Reading a nanobody interface on a bacterial bAvd-like protein

A glutamate flanked by a phenylalanine and a valine puts a negative charge in the middle of an oily helical surface on our target, a bacterial bAvd-like domain-containing protein. The binder is a nanobody. Every structure and outcome here reflects a prediction model's view of the interface, and none is a laboratory measurement.

Target: MSSGSIPTVYVQWETFLHWLLDRTEGFPKRLRFTLTSRIDNRALDVFERLVEARYSRDKINLLSAINRDLEILRLLLRIAHDRRALDHRAFDHATVQIDTTGRMIGGWLRQQRQRSNTR

Starting nanobody: DVQLQASGGGSVQAGGSLRLSCVASQNLSDMFAVGWYRQVPGSQRERVALIAKSKIIYAGSVEGRFTISRDNAKNSIYLQMNNLKPEDSAVYYCRAFREGLYWGQGTQVTVSS

Predicted structure:
């Protein structure tokens, strides 16, 4: 199984995104325009930036933005758990997937910064 | 490669309505997601409305005012924009997702005070 490559992180996030959108579909309707919408849009932002990073020369900005989105998403999902929109198992699963993605992005970002500094 | 052509833009007074259309060169039902984005010159593109499988996702600023729809037989998506505001003025693009990002030329929407 490949690790640290863009195809791997893209597939990782796409798989998680599909799972996450299914879970947020089940959130209480009271949360739809606030918590649900914010989680869905953050996760979509990560997805879109991952695809753009394949061929953008502005990779450092895109990867940095993904890191910030992941941090915000962790907070939103903890709030969703605290409000009982996610059970413990679902919250643990989401945390693992975000952490795995974050390690991949961190490695990729470090590689890009090293290239910029040595030029 | 997917080609997308957006149309239906124009000028309208605040409070008015417009309907945007987008025709795709490939079957939209095969896409992970399809939707509408907008961009003001000098700014990043903003996702306005997206259909991901059966789920519809709106930007908070347009929720309740805009409606996205899809006609798979015509290979088209639409954006009904009601109660338009000057801040909705932008170039609107349609976009499709499968294993990459696809879009084409946009259509200008201008909302006057």
């Amino acid at each position: 199984m490949s690790s640290g490559s863009i195809p791997t992180v893209y597939v990782q996030w796409e798989t998680f995104l599909h799972w996450l959108l299914d879970r947020t579909e089940g959130f209480p309707k009271r949360l739809r325009f606030t918590l649900t919408s914010r989680i869905d849009n953050r996760a979509l932002d990560v997805f879109e930036r991952l695809v753009e990073a394949r061929y953008s020369r502005d990779k450092i900005n895109l990867l940095s933005a993904i890191n910030r989105d992941l941090e915000i998403l962790r907070l939103l999902l903890r709030i969703a758990h605290d409000r009982r929109a996610l059970d413990h198992r679902a919250f643990d699963h989401a945390t693992v997937q975000i952490d795995t993605t974050g390690r991949m992005i961190g490695g990729w970002l470090r590689q890009q910064r090293q290239r910029s500094n040595t030029r | 490669d997917v080609q997308l052509q957006a149309s239906g833009g124009g000028s309208v007074q605040a409070g008015g309505s417009l309907r945007l259309s987008c025709v795709a060169s490939q079957n939209l039902s095969d896409m992970f997601a399809v939707g509408w984005y907008r961009q003001v010159p000098g700014s990043q593109r903003e996702r306005v409305a997206l259909i991901a499988k059966s789920k519809i996702i709106y930007a908070g600023s347009v929720e309740g005012r805009f409606t996205i729809s899809r006609d798979n037989a015509k290979n088209s998506i639409y954006l009904q924009m009601n109660n338009l505001k000057p801040e909705d003025s932008a170039v609107y693009y349609c976009r499709a997702f499968r294993e990459g990002l696809y879009w084409g030329q946009g259509t200008q929407v201008t909302v006057s005070s």

Numbering runs sequentially along each chain, and changes always refer to the binder. That glutamate is target E48, initially met by binder Y37, R47 and R95. Binder F32 and F97 lie against target F47, while L50 and I57 cover target L44. The starting design is our current lead, and each variant is built from and compared with the lead of the moment.

The first variant combines I57->F in CDR2 with R98->K, E99->G and L101->F in CDR3, and comes out level in the prediction. F57 keeps target D40 and L44 but leaves L21, F101 trades target E52 for Y55, and the backbone hydrogen bonds from positions 98 and 99 disappear. Nothing is carried forward.

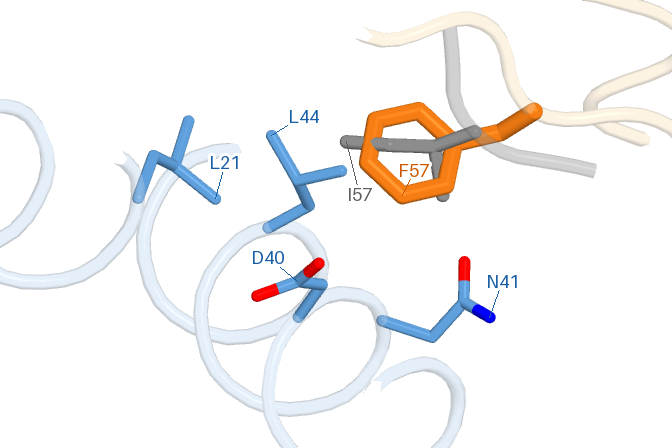
I57->F beside target L21, D40, N41 and L44, with the old side chain gray, the new one orange and target residues blue. In every panel, a dashed line is a polar contact in that particular model; only those that persist from model to model count as bonds in the text.

With L50->M, K55->M, R95->H and L101->I, the design falls far behind. The model cannot place it reliably, so we can only consider what was removed. Binder K55 paired with target D40 and R95 with target E48, and neither replacement offers a dependable positive charge.

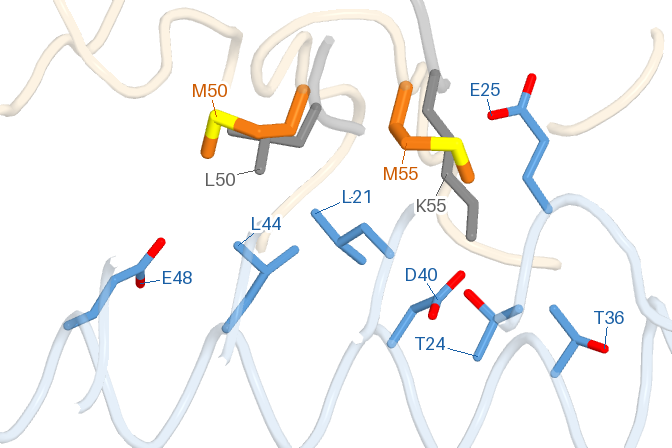
K55->M and L50->M near target L21, T24, D40 and L44.

K55->E, Y58->N, R95->K and F97->V also come out far behind, with no trustworthy pose. An acid at 55 would face target D40, and valine is a small substitute for the ring against target F47. Either could hurt, but neither is isolated.

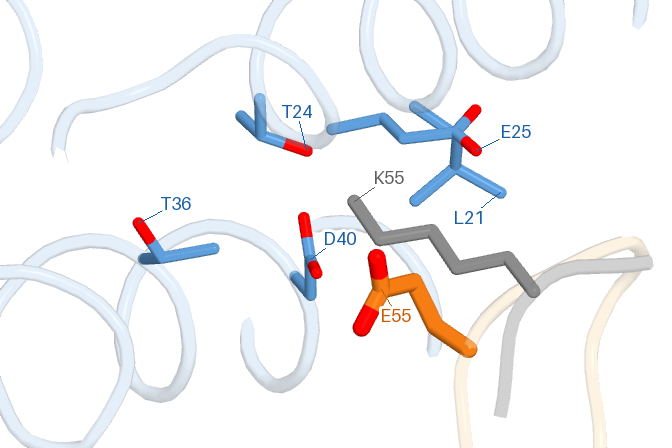
K55->E near target L21, T24, E25 and D40.

Next come F32->Y in CDR1, A52->G in CDR2 and F97->Y, which finish behind in the prediction. Both phenylalanines touched target F47, and A52 grazed target L21. Without a settled pose, I cannot say whether an added hydroxyl or the more flexible glycine is responsible.

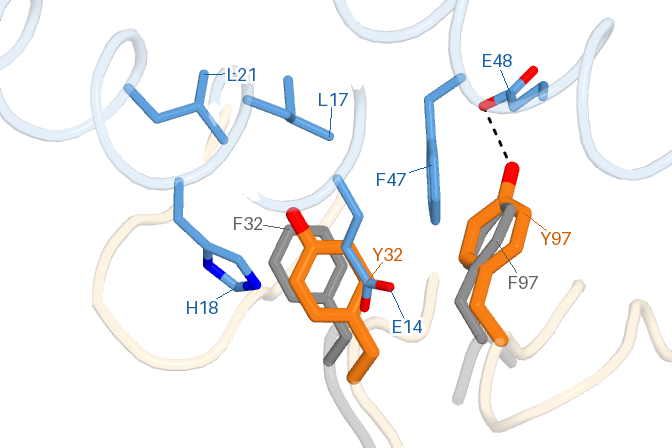
F32->Y and F97->Y around target L17, F47 and E48.

The prediction puts F32->L, R95->M, R98->F and E99->D behind. L32 only brushes target E14 and H18, where the ring had rested on L17 and F47. Neutral M95 loses the salt bridge to target E48, and positions 98 and 99 let go too, so the interface thins in several places.

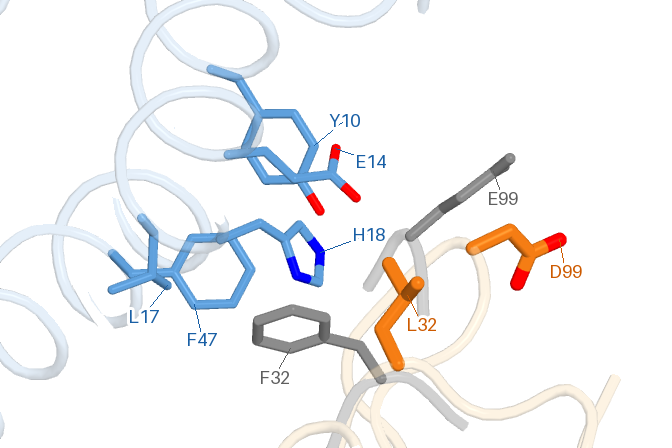
F32->L and E99->D near target Y10, E14, L17, H18 and F47.

F32->I, F97->Y and G100->R likewise trail the current lead. The placement is uncertain, but both rings that met target F47 are altered, and a long charged chain replaces a glycine beside target Y10 and V51.

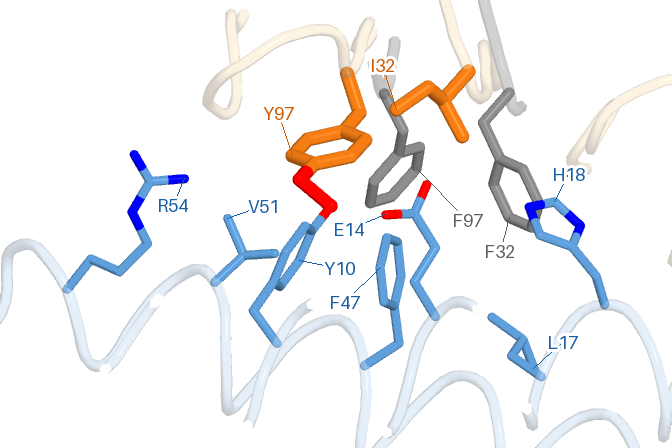
F32->I and F97->Y near target L17, F47 and V51.

Pairing F32->Y with A52->L comes out ahead in the prediction and gives a new lead. Where alanine scarcely reached target L21, leucine lies against L17, H18 and F47, plausibly filling a hydrophobic gap. The binder shifts: Y32 moves to target Y10, A33 meets target F47, and K55 now pairs with target D22 and E25, while L50 loosens from target L44. The gain belongs to the two changes together.

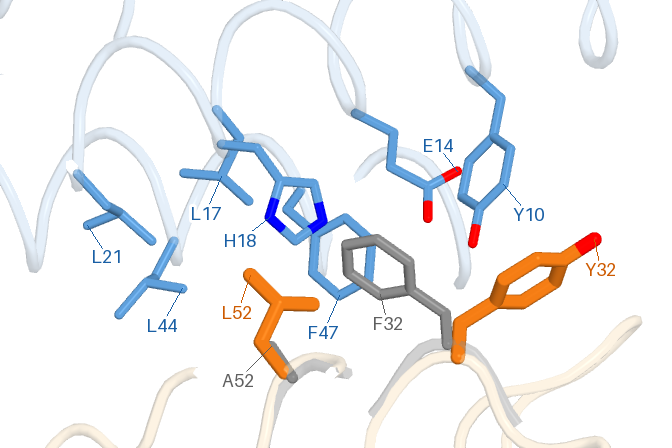
F32->Y and A52->L near target Y10, L17, H18 and F47, with the old binder laid onto the new pose.

On that background, K55->Y, E99->Y and G100->I drop far behind and yield no dependable pose. Tyrosine cannot replace the salt bridges from K55 to target D22 and E25, and the other changes add bulk near target Y55.

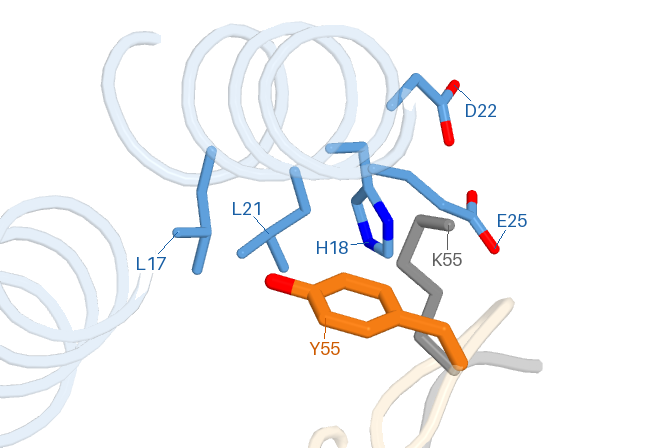
K55->Y near target L21, D22 and E25, with the variant laid onto the earlier design's pose.

R98->K with L101->F makes no real difference, and the current lead stays. R98 hardly reached target R54 and K98 makes no lasting contact, while F101 covers target V51 and E52 just as leucine did. Elsewhere, Y32 gains target E14 and H18, but A33 and L52 leave target F47.

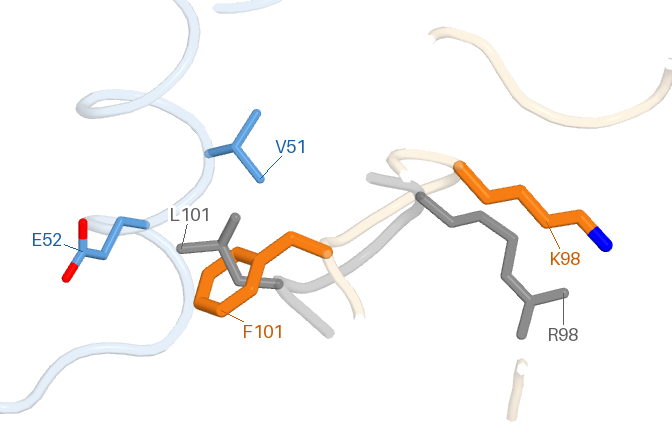
L101->F and R98->K, with target V51 and E52.

The set K53->L, I57->L, R95->K and G100->F lands behind. L53 still touches target H18, K95 keeps the bridge to target E48, and F100 reaches target Y55. However, L57 only skims target L44, L52 leaves target H18, and K55 loses target D22, so a looser CDR2 may be the cost.

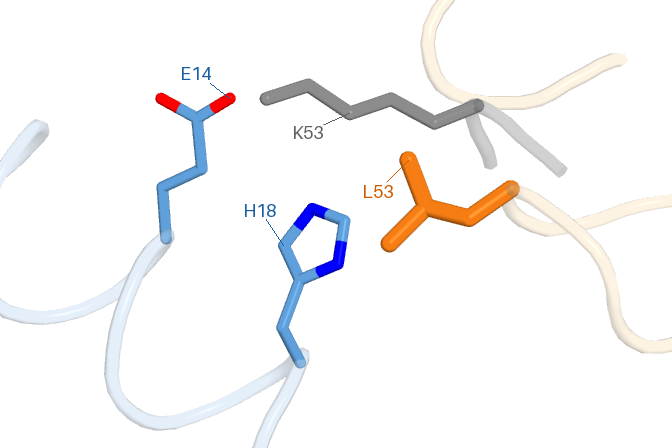
K53->L beside target E14 and H18.

K53->L, I57->D and F97->L come out a long way behind, without a credible placement. Aspartate would bring charge against target L44, close to acidic D40, and leucine removes the ring that spanned target F47, E48 and V51.

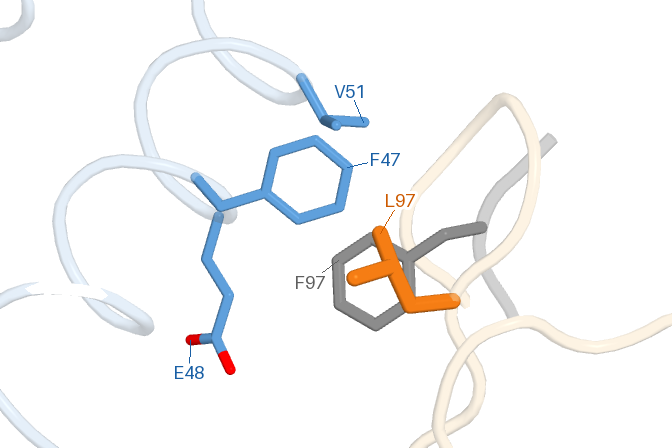
F97->L beside target F47, E48 and V51.

For L50->G, R95->Y and L101->M, the prediction is far behind and the pose unresolved. L50 was only lightly on target L44, and methionine keeps 101 hydrophobic. My suspicion falls on the lost bridge from R95 to target E48, though this variant cannot establish it.

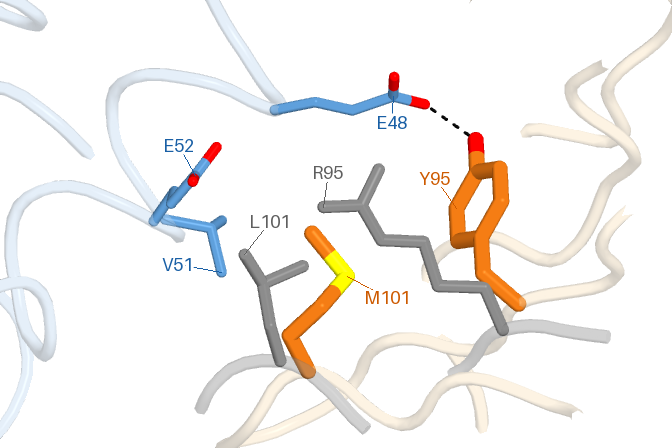
L101->M and R95->Y near target E48, V51 and E52.

Y32->L, L52->P, G100->A and L101->F end up far behind, again with no reliable pose. F101 was tolerated earlier, which points toward the others. Proline, for instance, constrains the backbone and lacks the reach that took L52 to target L17, H18 and F47.

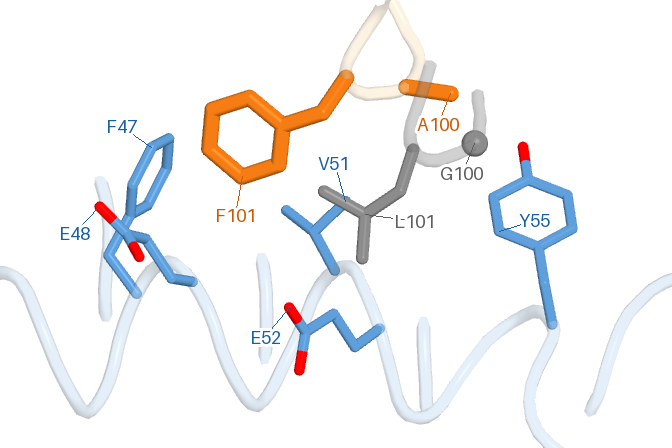
L101->F and G100->A near target V51, E52 and Y55.

F97->N with G100->F puts the design far behind, and the model finds no convincing placement. A pose survived F100 before, so the likelier problem is small, polar asparagine facing target F47 and V51.

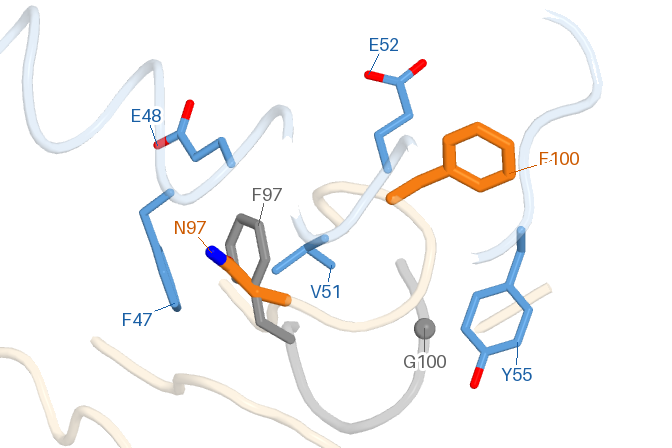
F97->N and G100->F near target F47, E48, V51 and Y55.

Y32->H, L52->S, I57->R and R95->S come out far behind in the prediction. No pose is secure enough to read, but the changes remove hydrophobic cover from target L17, F47 and L44, along with a charge partner for target E48.

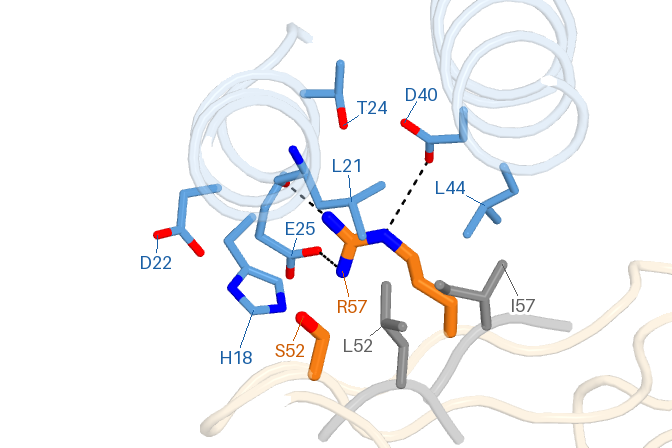
I57->R and L52->S near target H18, L21, D40 and L44.

V34->I, I57->F, R98->K and L101->F move ahead, and all pass into the current lead. F57 spreads across target D40, N41 and L44, where isoleucine touched only L44, and R95 adds a bridge to target E52. F101 keeps leucine's contacts, while I34 and K98 make no stable ones. The CDR3 pair alone was neutral, which implicates F57 or an indirect effect of I34, although F57 brought no net gain in the first variant's setting.

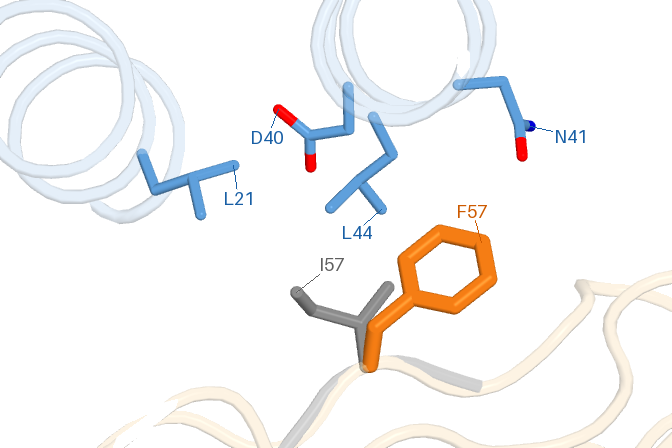
I57->F beside target L21, D40, N41 and L44.

With L28->I, S54->G and E99->G, the prediction comes out ahead, and these changes are kept. Positions 28 and 54 stay off the target, and G99 loses a backbone hydrogen bond to target Y55, so their own contacts do not explain it. The loops may settle differently: Y32 now hydrogen bonds to target E14 and H18 and rests on target F47, although R95 releases target E52, F57 leaves target N41 and F97 leaves target E48.

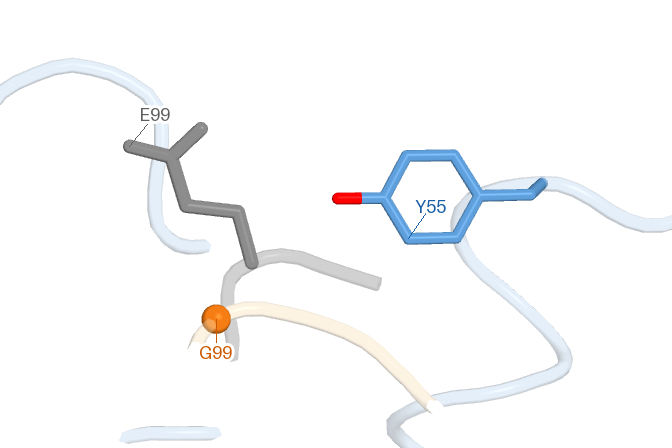
E99->G beside target Y55.

This is the best design overall, far ahead of the start in the prediction, with a moderately confident modelled interface. It carries L28->I, F32->Y, V34->I, A52->L, S54->G, I57->F, R98->K, E99->G and L101->F.

Final nanobody: DVQLQASGGGSVQAGGSLRLSCVASQNISDMYAIGWYRQVPGSQRERVALILKGKIFYAGSVEGRFTISRDNAKNSIYLQMNNLKPEDSAVYYCRAFKGGFYWGQGTQVTVSS

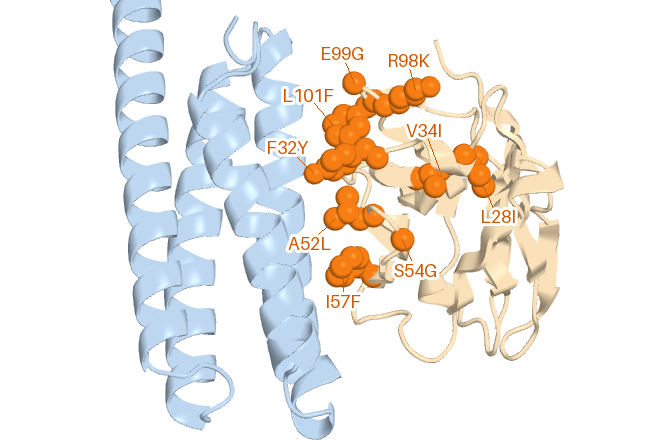
The whole final complex, with the target pale blue, the binder pale orange and side chains that differ from the start as orange spheres.

The predictions favor hydrophobic cover on these helices, together with positive charges for their acids. Target E48 is held by binder R47, R95 and the hydroxyl of Y37, with R47 also reaching target N41 and D45. Binder K55 answers target D22 and E25, and framework E63 meets target R32. The favored cover is F97 on target F47 and V51, leucine or phenylalanine at 101 on target V51, and L50 and F57 on target L44. Leucine at 52 lies against target H18, while tyrosine at 32 supplies both a ring for target F47 and a hydroxyl for target E14 and H18.

The predictions argue against replacing binder K55, R95 or F97, putting charge at 57, returning to a small residue at 52, or enlarging G100. Every variant doing so came out behind, though always with other changes, so these are patterns rather than isolated effects. Binder positions 98 and 99 appear more forgiving.